FliT is a small, largely helical protein of Bacillus that belongs to the machinery for assembling the flagellum. The site considered here was a mostly helical surface with an adjoining loop, where nonpolar side chains lay among charged and amide groups. The binder was a nanobody, numbered sequentially along its chain rather than by an antibody convention. All structures and outcomes described here were computed, and none was measured in an experiment.

Target sequence: MSQVQEIYDLTTRLYELLKVEGTNEERDVVIPEVDLLLIKRQELLDQLKDPFSDEEKLMGQEIIEMNRVIDEKMVHLKSTIQADINKLKKQKSSNEKYTNPYKNVSLDGTFFDKKK

Starting nanobody: QVQLVESGGGSVQAGGSLRLSCVASGDTDSIHAYGWFRQAPGKEREGVAALSTSFDYTYYADSVKGRFTVSLDNAKNTVYLQMNSLKPEDTALYYCAAGQKKLGLPLNERYYDYWGQGTQVTVSA

In the starting model, the binder's CDR2 loop lay against the target's Asp50, Phe52 and the helix running through Lys57, Gly60, Gln61 and Ile64. Its CDR3 loop reached Leu45, Leu48, Ile63, Ile64 and their neighbors, as well as Phe112 and Asp113 near the target's C-terminus.

The first mutant, Y111R in CDR3, was predicted to hold the target neither more firmly nor more loosely than the starting design. The tyrosine had packed against the target's Phe112 and hydrogen-bonded to its backbone, whereas arginine, in a shifted pose, only grazed the target's Gln5. The contact with Phe112 therefore seemed dispensable. The starting design remained the best design so far.

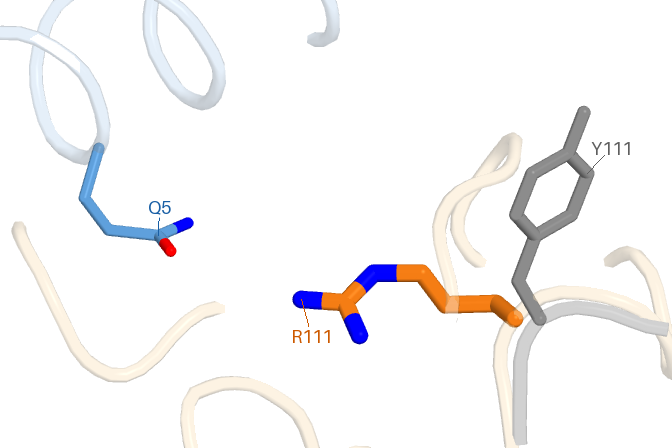
Y111R beside the target's Gln5, with the old binder laid onto the new pose, the old side chain in gray, the new one in orange and target residues in blue. Each close-up shows one of several predicted models, with close polar atoms joined by dashes; some don't hold up in repeat predictions, and the text doesn't count them.

G104L, also in CDR3, appeared beneficial to predicted binding and was carried forward. Like the glycine before it, the leucine only brushed the target's Ile64 and Asn67. The binder's neighboring Leu103 gained packing against Asn67, while some packing elsewhere was lost. Replacing glycine restricts a backbone and may have steadied the loop, but the contacts alone did not explain the gain.

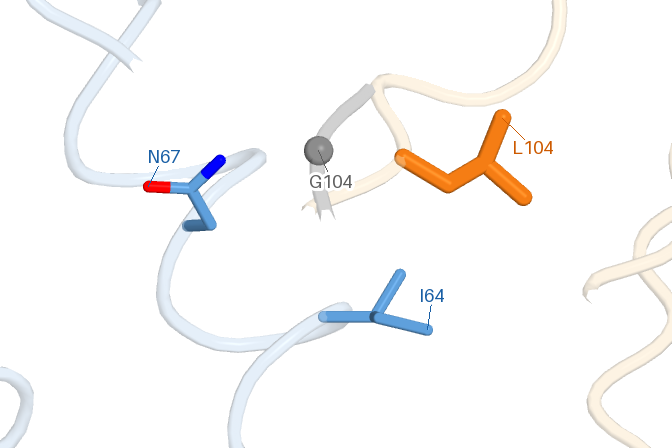
G104L with the target's Ile64 and Asn67.

Against the best design so far, Y57E in CDR2 likely lost on predicted binding, and by a wide margin. The tyrosine had spread across the target's Gln61, Ile64 and Glu65, forming a hydrogen bond to the last. Glutamate kept only the Gln61 contact, and the pose moved. The mutation removed a broad ring and introduced negative charge near an acidic residue, either of which could have been costly. Tyrosine was retained.

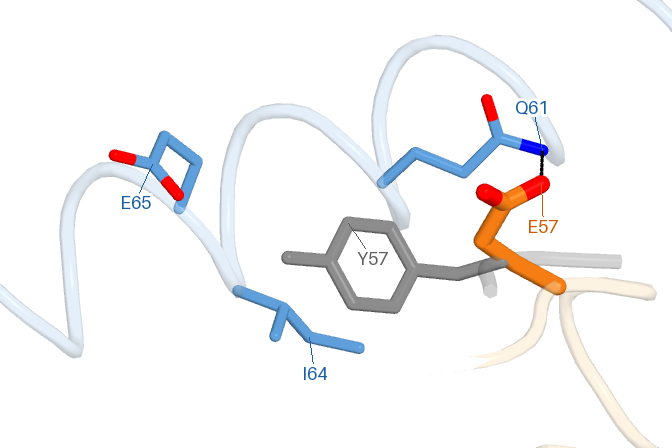
Y57E with the target's Gln61, Ile64 and Glu65.

With F55Y, in the same loop, the modelled hold on the target was far looser. The phenylalanine had rested on the target's Phe52 and Gly60, with its backbone hydrogen-bonded to Gln61. Tyrosine preserved all of this and also reached Ile64, so the contacts did not account for the loss. One possibility was that the added hydroxyl sat poorly in a close, nonpolar setting. The mutation was discarded.

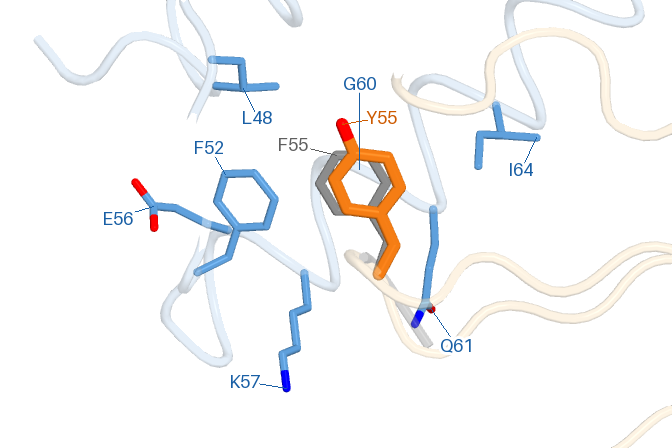
F55Y among the target's Phe52, Gly60, Gln61 and Ile64.

L103G in CDR3 appeared detrimental to computed binding and was not kept. The leucine had packed against the target's Arg41, Leu45, Ile63, Ile64 and Asn67, whereas glycine, having no side chain, made no lasting contact. The pose shifted and the binder's Leu104 took over Arg41 and Leu45, which seemingly made up for only part of the lost burial.

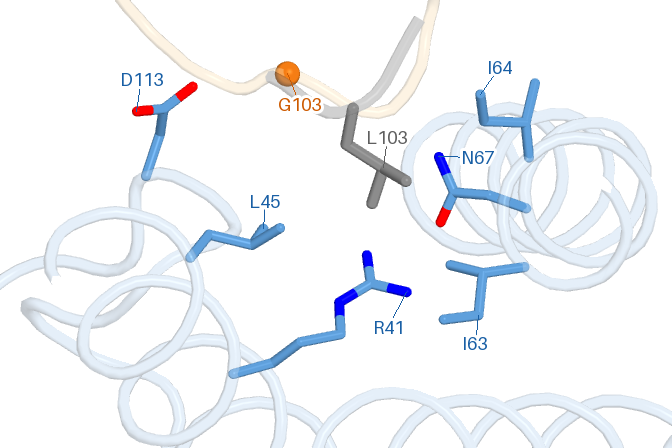
L103G with the target's Arg41, Leu45, Ile63, Ile64 and Asn67.

L103S likely lost to the best design so far in predicted binding, and leucine stayed. Serine barely reached the target's Ile64, and in the altered pose the binder's Leu104 moved onto Arg41, Leu45 and Ile63. A small polar group was apparently a poor substitute for a large side chain on this mostly hydrophobic patch.

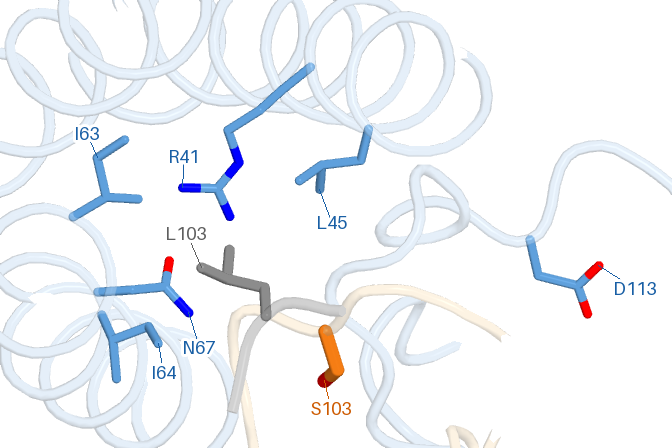
L103S with the target's Arg41, Leu45, Ile63, Ile64 and Asn67.

The L103Y mutant's predicted hold was far firmer, and it became the best design so far. As the pose shifted, the tyrosine left the patch that leucine had occupied. It packed against the target's Leu48 and Phe52 and hydrogen-bonded to both Asp50 and the backbone of Leu48. The binder's Leu104 picked up Leu45, and His32 in CDR1 gained packing and a hydrogen bond with Asp50, although the binder's Leu105 and Pro106 each gave up a contact. Tyrosine probably suited this loop of the target because it offered a ring for the nonpolar side chains and a hydroxyl for the polar groups beside them.

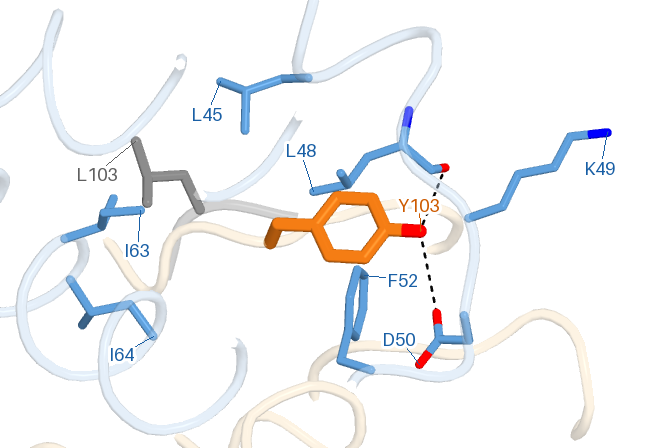
L103Y with the target's Leu48, Asp50 and Phe52.

Y111D in CDR3 appeared strongly detrimental to modelled binding and was set aside. By this stage the tyrosine had no steady partner on the target, and aspartate only skimmed the target's Lys115. Elsewhere, the binder's His32 let go of Asp50, and its Asp56 lost a backbone hydrogen bond to Gln61. The harm seemed indirect, as the contacts at position 111 itself did not explain it.

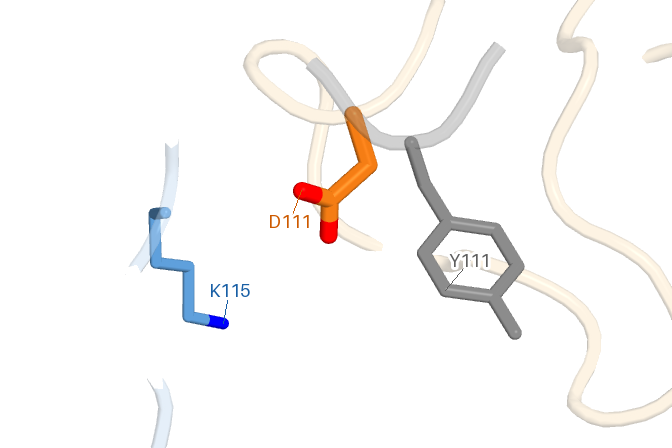
Y111D beside the target's Lys115.

Compared with the best design so far, S52K in CDR2 likely lost heavily on predicted binding and was rejected. The serine had scarcely touched the target's Ile64, yet with lysine no reliable pose emerged. A long, charged side chain may have found no room at the edge of this nonpolar surface, though without a dependable structure that remained conjecture.

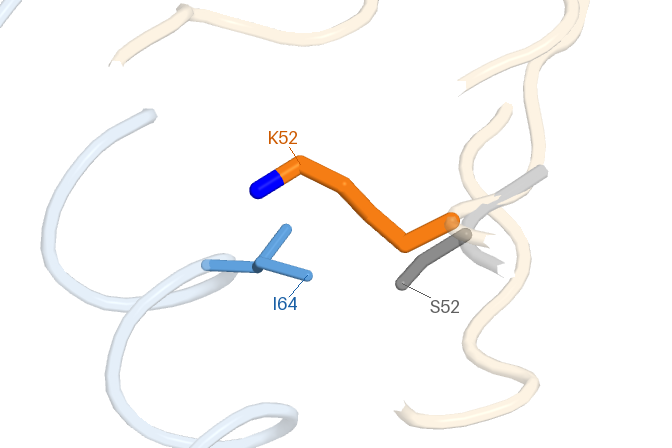
S52K near the target's Ile64, with the mutant laid onto the earlier design's pose.

For K102Y in CDR3, the computed hold was much looser. The lysine had made no persistent contact, while the new tyrosine packed against the target's Leu48, Lys49 and Phe52 and hydrogen-bonded to Asp50 and its backbone. However, the pose changed, and the binder's Tyr103 lost both its packing and its hydrogen bond with Leu48. The two tyrosines seemed to compete for one site, so that the new contacts came at the expense of established ones. Lysine was retained.

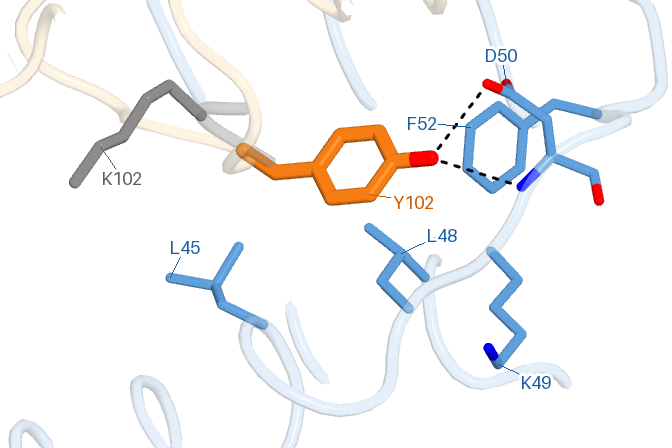
K102Y with the target's Leu48, Lys49, Asp50 and Phe52.

K101N, one position earlier, appeared inconsequential for predicted binding, and the best design so far was unchanged. Neither lysine nor asparagine engaged the target steadily, although the binder's Leu104 lost its packing on Asn67. The positive charge at position 101 seemed to contribute little.

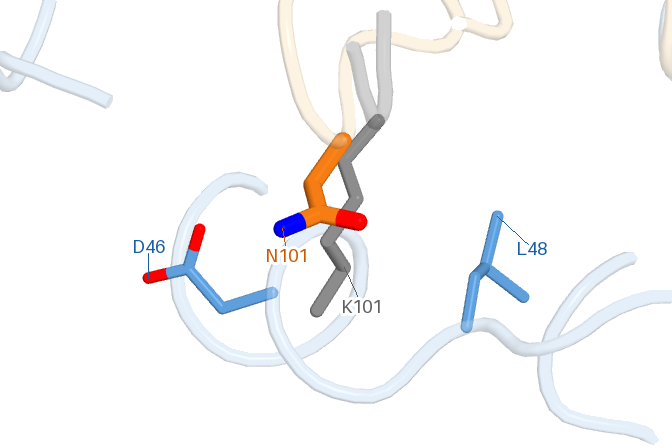
K101N near the target's Asp46 and Leu48.

D56I in CDR2 likely fell far behind the best design so far in modelled binding and was dropped. The aspartate had formed a salt bridge with the target's Lys57 and a backbone hydrogen bond to Gln61. With isoleucine, the binder could not be placed with confidence. A branched hydrocarbon cannot pair with a lysine's charge, and it may also have disturbed the shape of the loop.

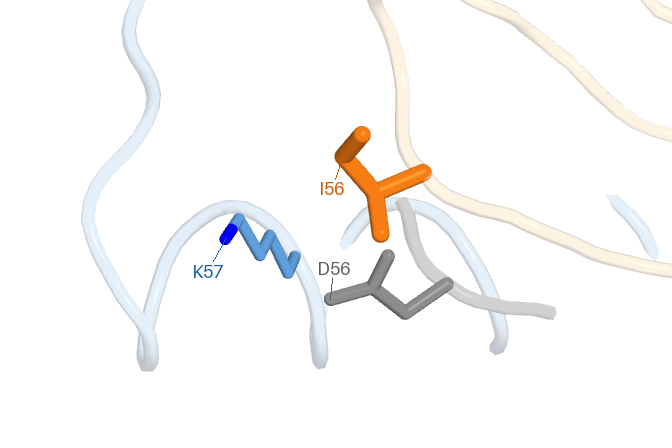
D56I beside the target's Lys57.

The F55G mutant, also altered in CDR2, had a far looser predicted hold and was not adopted. Glycine removed the ring that had covered the target's Phe52 and Gly60, and no trustworthy pose remained. A glycine in a helix, such as Gly60, leaves a shallow hollow that a flat ring can fill, and this fit had probably helped to anchor the binder.

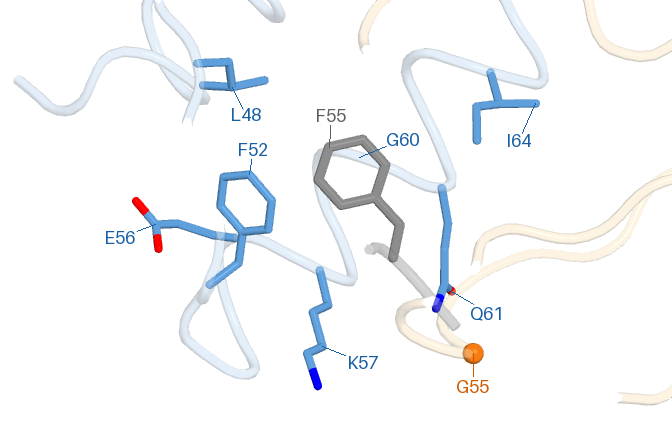
F55G near the target's Phe52, Gly60 and Gln61, with the mutant laid onto the earlier design's pose.

S54A, next to that phenylalanine, appeared to make little difference to computed binding. Alanine kept the serine's packing against the target's Phe52 but could not form its hydrogen bond to Asp50. The binder's Tyr103 also lost its bond to Asp50 and His32 its packing there, while Phe55 gained a contact with Lys57. Individual hydrogen bonds to this aspartate thus seemed expendable. With no gain, serine stayed.

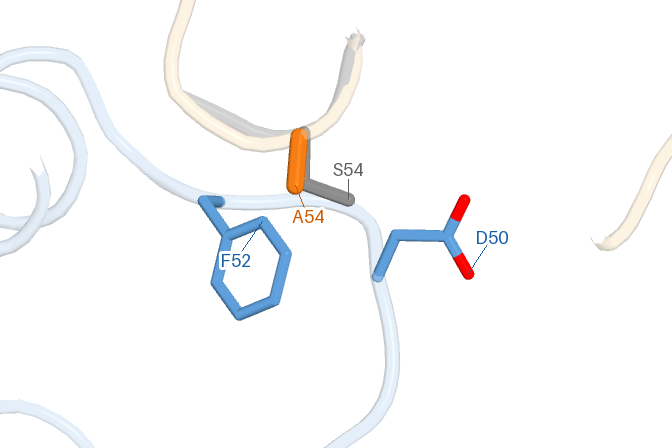
S54A with the target's Asp50 and Phe52.

Against the best design so far, L105F in CDR3 likely lost by a large margin in predicted binding. Leucine had packed against the target's Ile64, which the phenylalanine hardly touched. Other binder residues gained contacts with Asn67 and Arg68, but His32 and Tyr103 each lost one with Asp50. The rigid ring presumably fitted against Ile64 less well than the aliphatic side chain, and leucine was kept.

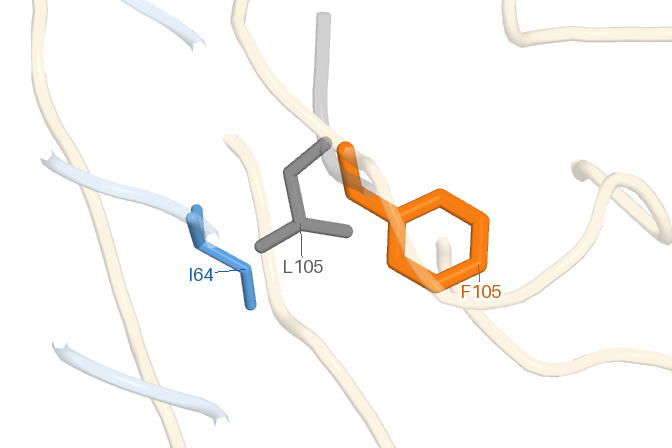
L105F beside the target's Ile64.

With L104V in CDR3, the expected hold was far looser, and the mutation was discarded. Leucine had reached the target's Leu45 and Asn67, whereas valine, shorter by one carbon, made no stable contact. In the shifted pose, the binder's Leu105 left Ile64, and its framework residue Lys65 came close to the like-charged Arg68 of the target. Nonpolar character was apparently insufficient without leucine's reach and shape.

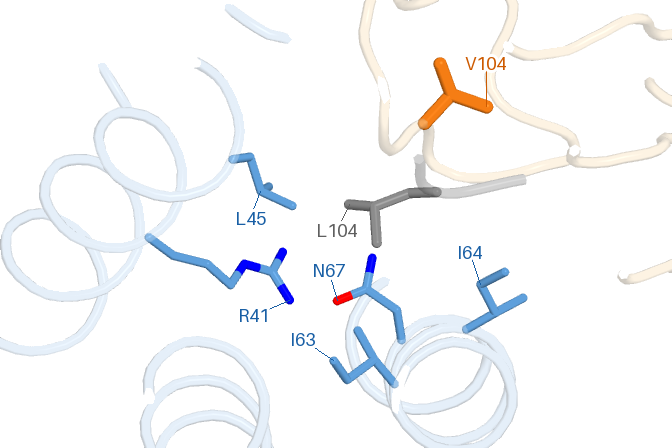
L104V with the target's Leu45, Ile63, Ile64 and Asn67.

L104R appeared severely detrimental to predicted binding and was not carried forward. In place of leucine's packing on the target's Leu45 and Asn67, arginine yielded no credible pose. It had ample length, but its charge was probably unwelcome on a largely nonpolar patch bordered by the target's Arg41.

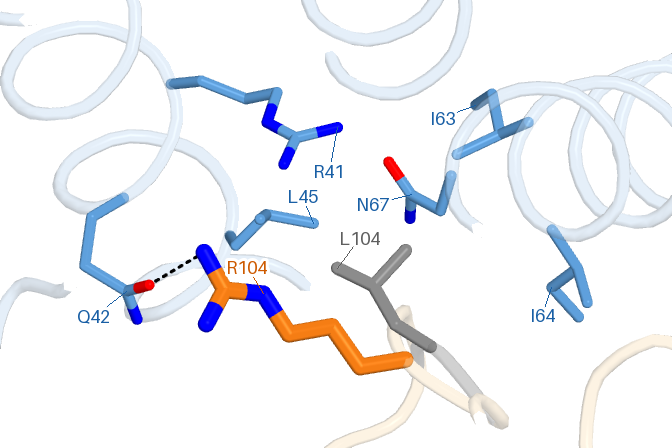
L104R with the target's Arg41, Leu45, Ile64 and Asn67.

F55T in CDR2 likely lost badly to the best design so far in modelled binding, so phenylalanine remained. The packing on the target's Phe52 and Gly60 gave way to a complex with no well-defined pose. Threonine was small and carried a hydroxyl. Together with the glycine and tyrosine mutants, it suggested that this position called for a ring without a polar substituent.

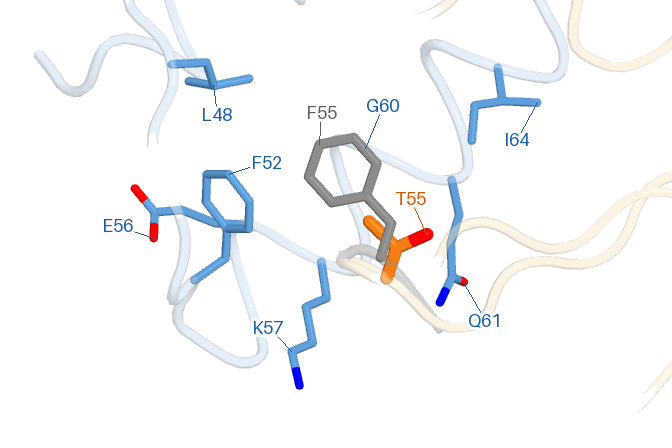
F55T near the target's Phe52, Gly60 and Gln61, with the mutant laid onto the earlier design's pose.

The best design overall carried G104L and L103Y. It was predicted to bind far better than the starting nanobody, and its interface was modelled with confidence.

Final nanobody: QVQLVESGGGSVQAGGSLRLSCVASGDTDSIHAYGWFRQAPGKEREGVAALSTSFDYTYYADSVKGRFTVSLDNAKNTVYLQMNSLKPEDTALYYCAAGQKKYLLPLNERYYDYWGQGTQVTVSA

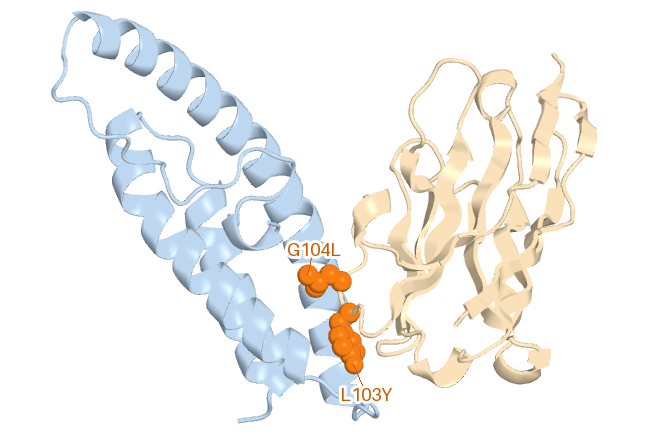
The final complex, with the target in pale blue, the binder in pale orange and the side chains that differ from the start as orange spheres.

Taken together, the predictions favored a binder that gripped this target with both CDR2 and CDR3. In CDR2, they favored the plain aromatic ring of Phe55 over the target's Phe52 and Gly60, the acidic Asp56 opposite Lys57, and Tyr57 lying across Gln61, Ile64 and Glu65. In CDR3, they favored Tyr103, combining packing and hydrogen bonding at the target's Leu48, Asp50 and Phe52, followed by leucines at 104 and 105 to cover Leu45, Asn67 and Ile64. Binder positions 54 and 101 tolerated the modest changes tried.

The predictions disfavored small residues at binder positions 55 and 103, a hydroxyl on the ring at 55, and a shorter or charged side chain at 104. They also weighed against phenylalanine at 105, lysine at 52, isoleucine at 56, the acidic replacements at 57 and 111, and a competing tyrosine at 102. Added contacts alone were a poor guide to predicted affinity, which seemed to depend on each side chain fitting its own patch while leaving its neighbors in place.